# Shaping a minibinder for a nucleotidyl transferase domain

Target, a polymerase nucleotidyl transferase domain-containing protein from Actinomycetota: MPSDVDLLEALTRVAAETDRLRTQASESLRRAVGEAAESGLTQTQIARAIGRSQPEVSRLIKNYQASKFQPRSHLGMLLAKHRDGILALAHEHRVTNVRVFGSVARGEDDASSDVDLLVDLAPGADLFDLASLDVELEKLLGHKADIVPARMLRSHVARALAEAIAL

Starting minibinder, 74 residues: SDPAIDRALAFAFEVLDRFPDDLTLDDIKAIPRVFKYARRYVDNGGDPDDRRKVLYYRDRLLEIAEELERKRAQ

Backbone model:
Amino acid sequence: MPSDVDLLEALTRVAAETDRLRTQASESLRRAVGEAAESGLTQTQIARAIGRSQPEVSRLIKNYQASKFQPRSHLGMLLAKHRDGILALAHEHRVTNVRVFGSVARGEDDASSDVDLLVDLAPGADLFDLASLDVELEKLLGHKADIVPARMLRSHVARALAEAIAL
Amino acid sequence: SDPAIDRALAFAFEVLDRFPDDLTLDDIKAIPRVFKYARRYVDNGGDPDDRRKVLYYRDRLLEIAEELERKRAQ
């Protein structure tokens, strides 16, 4: 029989995982809705397809535009050019929610800057999966990249989280 | 396998486990870098350059861990 301490710890883990999944799902829906709107679908068509209200679809589109990665620099444009390839490689390694941070996110990068990516690891993925992804991304980009899993950035590393922009 | 690389990977895990809330962003990057260059070392057939980078970031992590231990002892 589990103790009350064991039950409370299990509840805490479930709550944290549920919060993480909810955030991931929300960001995924926002991106899908925004991209659908850019492809020419009406808000009414989108609302019907996803089973949500038109005002919710309108808010998702607004938030997508406000958060949309809009590169102005060489490395930012390199990331945008390879966006689909980056996301496909990430998926192959069970890596999700790929975001750019650091100088590229701020538009302050130069030719010597690193590409800094912030990611989530799907269940079962580890730092070895991340290392494999990093090696493959450097080949794809022809440029040095660092990939940081978000769970390593506890609450005290807020700058990276605040400036991160979803690809 | 290279025992020094194996120990460097184990140490990177240890630092992450022991100091999850104390690492700065620059310090945190050293952990994935140990893993990246260890993977490159294998991919490149044991390239001494990749080995040197693994050990460099291991040493960075050692310095970080020693500083954090001193802070905890105060």

The target site has a hydrophobic stretch (Leu127, Phe128, Val148, Pro149, Met152, Leu153) and a set of acidic residues (Asp114, Asp116, Asp134, Glu138, Asp146). The binder meets both mainly through its second helix. Every residue numbered above 100 belongs to the target, and the others named here belong to the binder.

All structures and binding outcomes are computed, and none is measured. Each variant is made from the working design, the best so far, and compared with it.

## The second helix and its flanks

Problem: What does Leu25Lys + Ile28Arg do to the starting design?

Solution: Predicted binding is greatly reduced. Leu25 normally rests against target Phe101 and Val157, and Ile28 against Met152 and Leu153. The variant has no reliable placement, plausibly because these nonpolar surfaces offer the new charges little compensation for losing water.

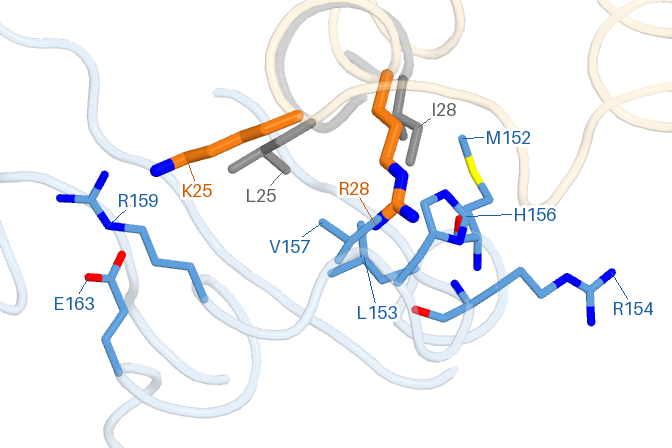
Leu25Lys + Ile28Arg laid onto the earlier pose near Met152, Leu153 and Val157, with old side chains gray, new ones orange and target residues blue. The close-ups each come from a single predicted structure, whose polar contacts are dashed; a bond that most other predictions lack is treated as absent in the text.

Problem: How does Arg33Lys + Phe35Ile fare?

Solution: It comes out far behind in the prediction, with no dependable binding geometry. Arg33 forms salt bridges with target Asp114 and Asp146, while Phe35 covers Leu127 and Phe128. Lysine may span the acids less well, and isoleucine lacks the broad ring; either loss could matter.

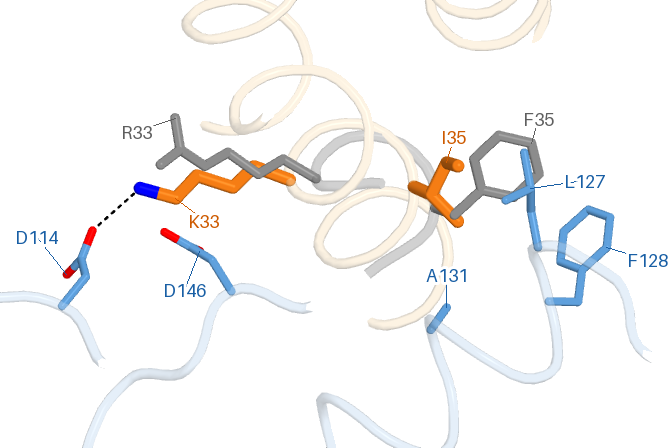
Arg33Lys + Phe35Ile with target Asp114, Asp146, Leu127 and Phe128.

Problem: What follows from Ile28Trp + Arg40Asn?

Solution: Predicted affinity is much lower. Trp28 reaches target Val148 and Pro149 but leaves Met152, as do binder Leu16 and Ile31, suggesting that the large ring disturbs nearby packing. The short, neutral Asn40 loses the salt bridge to Glu138 and only grazes Val135.

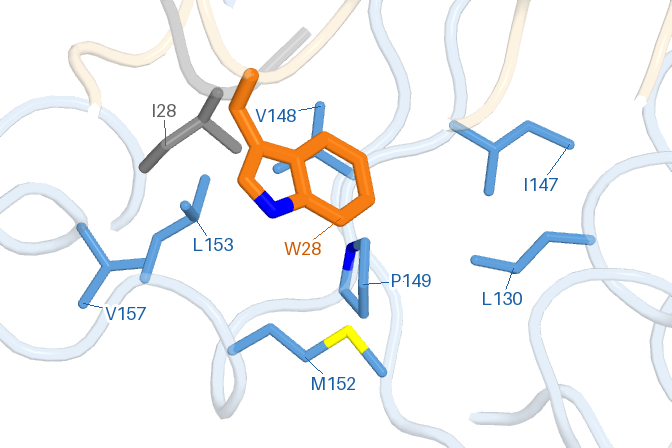
Ile28Trp beside target Val148, Pro149, Met152 and Leu153.

Problem: What is the effect of Pro20Gly + Arg39Lys?

Solution: The predicted effect is positive, and both mutations enter the working design. Gly20, in the first helix, only brushes target Met152 and Arg154, as proline does. Lys39 stays against Ala131 and Val135, exchanging a hydrogen bond to Ser132 for simple contact. These small differences do not explain the gain.

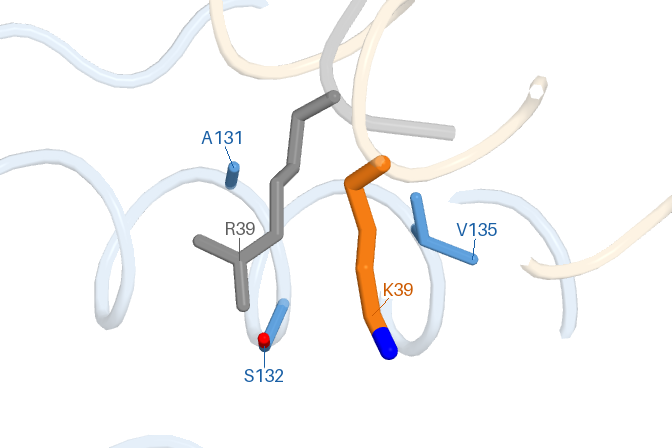
Arg39Lys near target Ala131, Ser132 and Val135.

## Around target Pro149 and Met152

Problem: How does Ile28Phe + Lys29Asn compare?

Solution: Predicted binding is sharply reduced, and the binder's position becomes uncertain. A rigid ring may fit poorly where Ile28 meets target Met152 and Leu153. Asparagine cannot reproduce Lys29's salt bridge to Asp116 and has less reach toward Phe101.

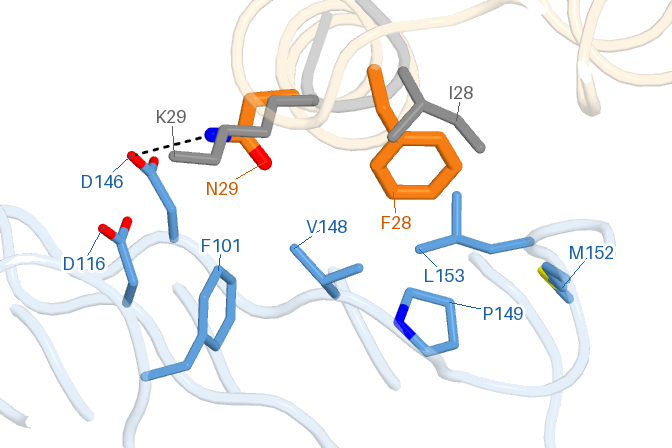
Ile28Phe + Lys29Asn with target Phe101, Asp116, Met152 and Leu153.

Problem: What happens with Pro32Leu + Phe35Trp?

Solution: This variant comes out ahead in the prediction and becomes the working design. Where Pro32 meets target Met152, Leu32 also reaches Leu130, Val148 and Pro149. Trp35 keeps the old contacts with Leu127 and Phe128. Leucine plausibly fills the hydrophobic surface better and suits a helix more than proline, though this variant cannot separate the two mutations.

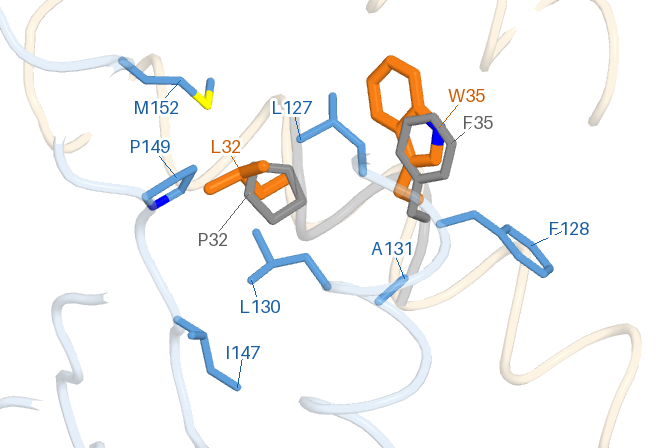
Pro32Leu + Phe35Trp with target Leu127, Phe128, Leu130, Pro149 and Met152.

Problem: Where does Ile28Ser + Leu32Lys leave the design?

Solution: It falls far behind in the prediction, with no convincing placement. Serine offers target Met152 less nonpolar surface than Ile28. Lysine would probably bury a charge where Leu32 sits among Leu130, Val148, Pro149 and Met152.

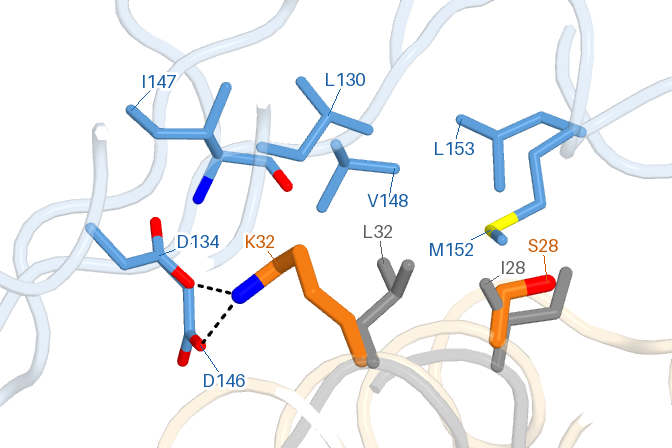
Ile28Ser + Leu32Lys near target Leu130, Val148, Met152 and Leu153.

Problem: What does Asp21Thr + Leu32Phe change?

Solution: Predicted affinity is lower. Thr21 gives up the salt bridge to target Arg154. Phe32 retains Leu130, Pro149 and Met152 but trades Val148 for Leu127. The lost charge pair, the ring's different shape, or both could be responsible.

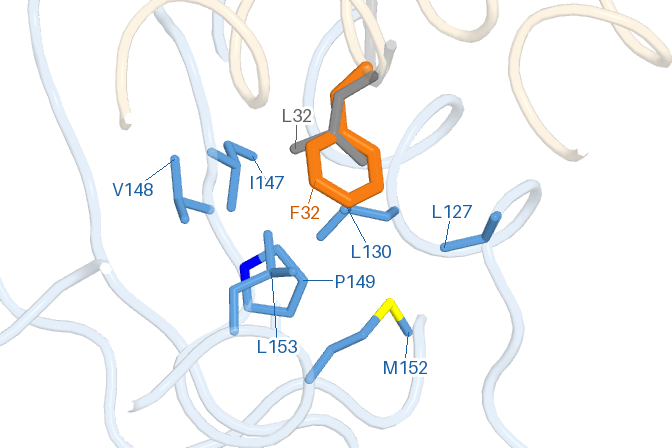
Leu32Phe among target Leu127, Leu130, Val148, Pro149 and Met152.

## The acidic surface and its neighbors

Problem: How does the design respond to Lys36Tyr + Lys39Leu?

Solution: The predicted effect is negative. Lys36's salt bridges to target Asp134 and Glu138 disappear, along with its hydrogen bond to the Ala145 backbone. Tyr36 bonds to the Ile147 backbone instead. Leu39 moves from Ser132 toward Leu127 and Phe128, the binder shifts, and its Trp35 loses Phe128. The new nonpolar contacts apparently do not repay these losses.

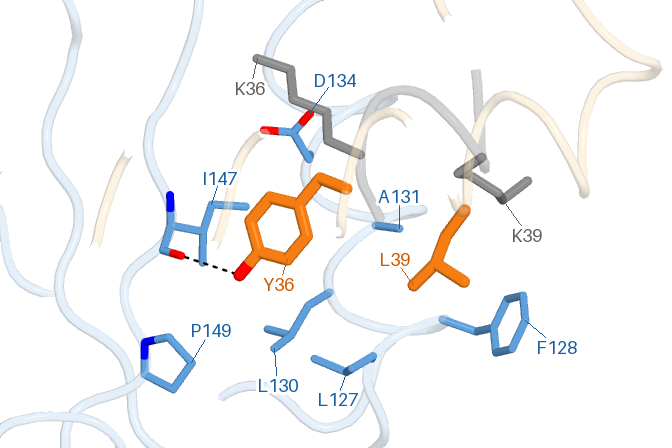
Lys36Tyr + Lys39Leu with target Leu127, Phe128, Ala131, Asp134 and Ile147.

Problem: What comes of Gly20Pro + Leu32Arg?

Solution: Predicted binding is heavily reduced, and no trustworthy arrangement emerges. Gly20 only skims target Arg154, and the starting design docks with proline there. The likelier cause is therefore arginine's charge on Leu32's hydrophobic seat around Val148, Pro149 and Met152.

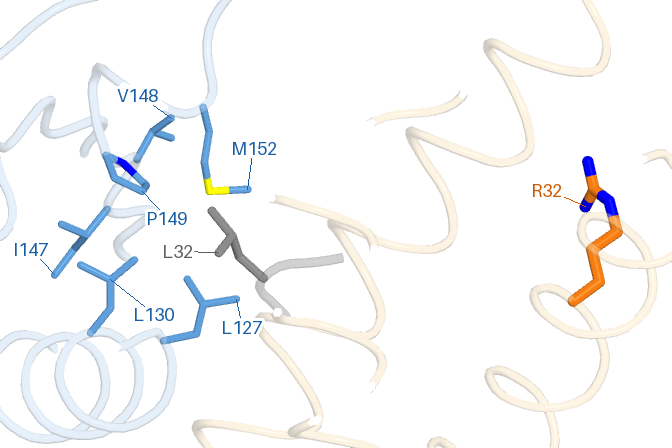
Leu32Arg laid onto the earlier pose near target Leu130, Val148, Pro149 and Met152.

Problem: How does Asp21Ala + Lys29Gln turn out?

Solution: Its predicted affinity is far lower. Asp21 pairs with target Arg154 and Lys29 with Asp116, whereas their neutral replacements make only glancing contacts. The result suggests that at least one of these salt bridges matters.

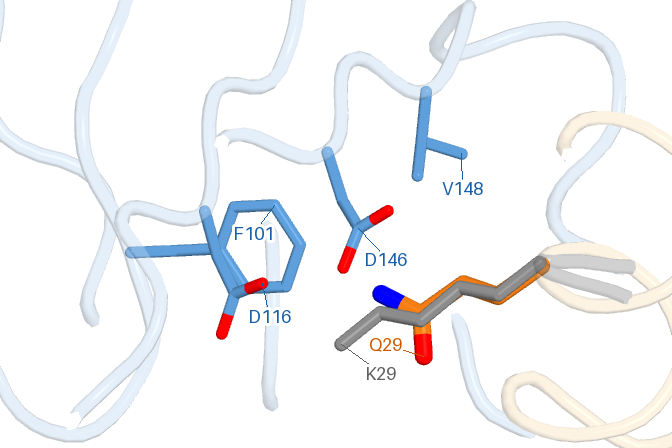
Lys29Gln near target Phe101, Asp116, Asp146 and Val148.

Problem: What does Lys39Gln + Lys71Arg do?

Solution: Predicted binding is improved, and the working design takes both mutations. Gln39 lies against target Ala131 and Ser132 just as lysine does, while binder Lys36 adds packing against Glu138. Position 71, in the third helix, has no lasting target contact with either side chain. A neutral amide may suit position 39's uncharged neighbors, but the contacts leave the cause open.

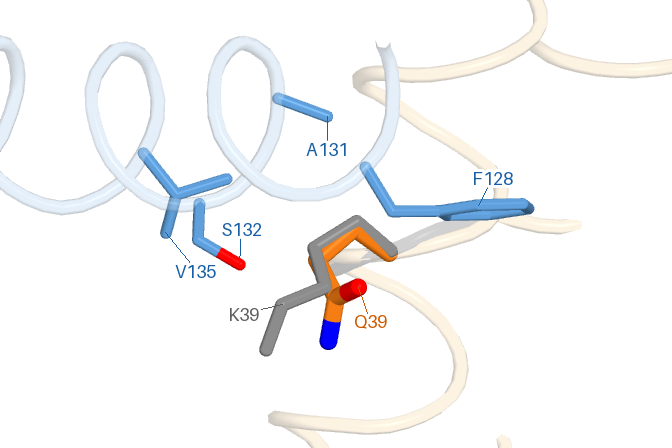
Lys39Gln beside target Ala131, Ser132 and Val135.

## The hydrophobic surface from target Phe101 to Phe128

Problem: What is the outcome of Leu25Pro + Leu32His?

Solution: The predicted effect is strongly negative, and the binder cannot be placed with confidence. Proline may distort the helix and forfeit Leu25's contacts with target Phe101 and Val148. Histidine is probably too polar for Leu32's place on Val148, Pro149 and Met152.

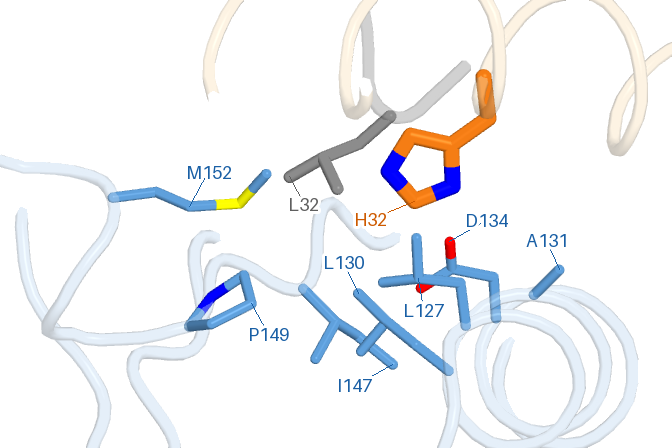
Leu32His near target Leu130, Pro149 and Met152.

Problem: How does Trp35Phe + Arg70Lys compare?

Solution: Predicted binding is essentially unchanged, so the working design keeps Trp35 and Arg70. Either ring covers target Leu127 and Phe128, and binder Phe13 regains contact with Phe128. Position 70 makes no consistent contact either way. This suggests that the earlier gain from Pro32Leu + Phe35Trp owes more to leucine.

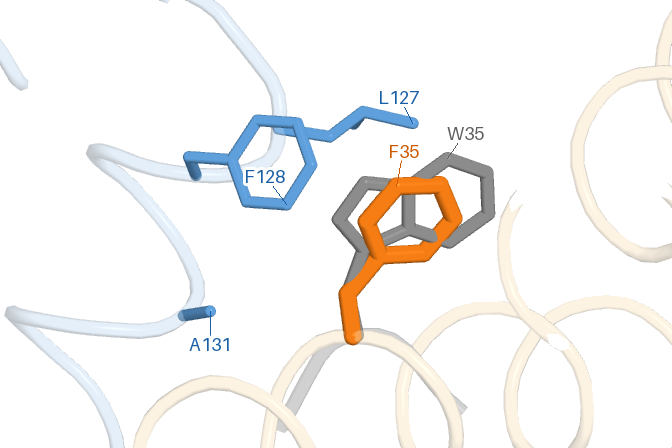
Trp35Phe against target Leu127, Phe128 and Ala131.

Problem: What happens with Leu9Ile + Leu25Ile?

Solution: The variant comes out behind in the prediction. Binder positions 9 and 35 both lose target Phe128, and Ile25 leaves Phe101 and Val148 for His156. Isoleucine has leucine's size but branches closer to the backbone, so shape probably matters at one or both sites.

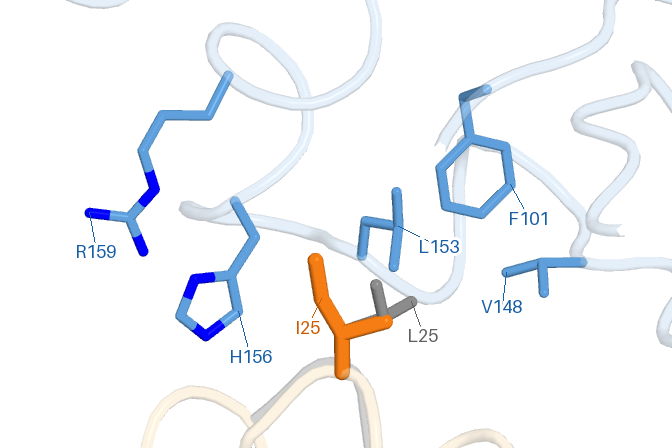
Leu25Ile near target Phe101, Val148 and His156.

## The whole interface

The best design carries Pro20Gly + Pro32Leu + Phe35Trp + Arg39Gln + Lys71Arg, and its predicted affinity is much higher than the starting design's, with a confidently modelled interface.

Final sequence: SDPAIDRALAFAFEVLDRFGDDLTLDDIKAILRVWKYAQRYVDNGGDPDDRRKVLYYRDRLLEIAEELERRRAQ

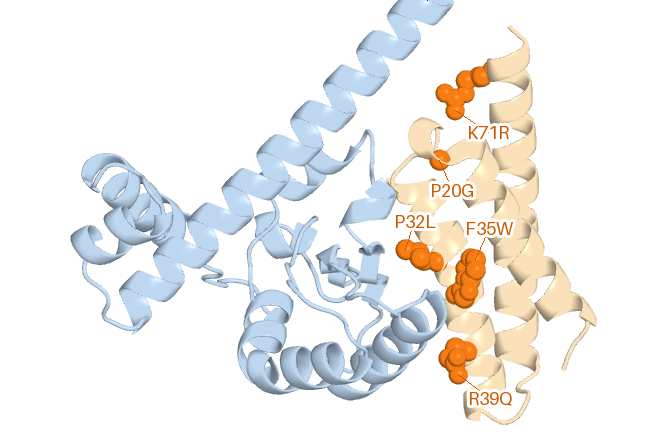
The final complex, with the target pale blue, the binder pale orange and the mutated side chains as orange spheres.

The predictions favor a helix that fits nonpolar side chains closely to the target: Leu25 on Phe101 and Val148, Ile28 on Met152 and Leu153, and Leu32 on Val148, Pro149 and Met152. Either phenylalanine or tryptophan at position 35 covers Leu127 and Phe128. From the first helix, Leu9 supports the contact with Phe128 and Leu16 the contact with Met152.

They also favor complementary charges: binder Lys29 with Asp116, Arg33 with Asp114 and Asp146, Lys36 with Asp134 and Glu138, and Asp21 with Arg154. Position 39 can be neutral and polar.

Because the mutations come in pairs, individual preferences remain inferences. The predictions argue against charged or polar side chains at positions 25, 28 and 32, aromatic rings at 28, proline at 25, isoleucine at 9 and 25 together, and removing the charges that pair with the target.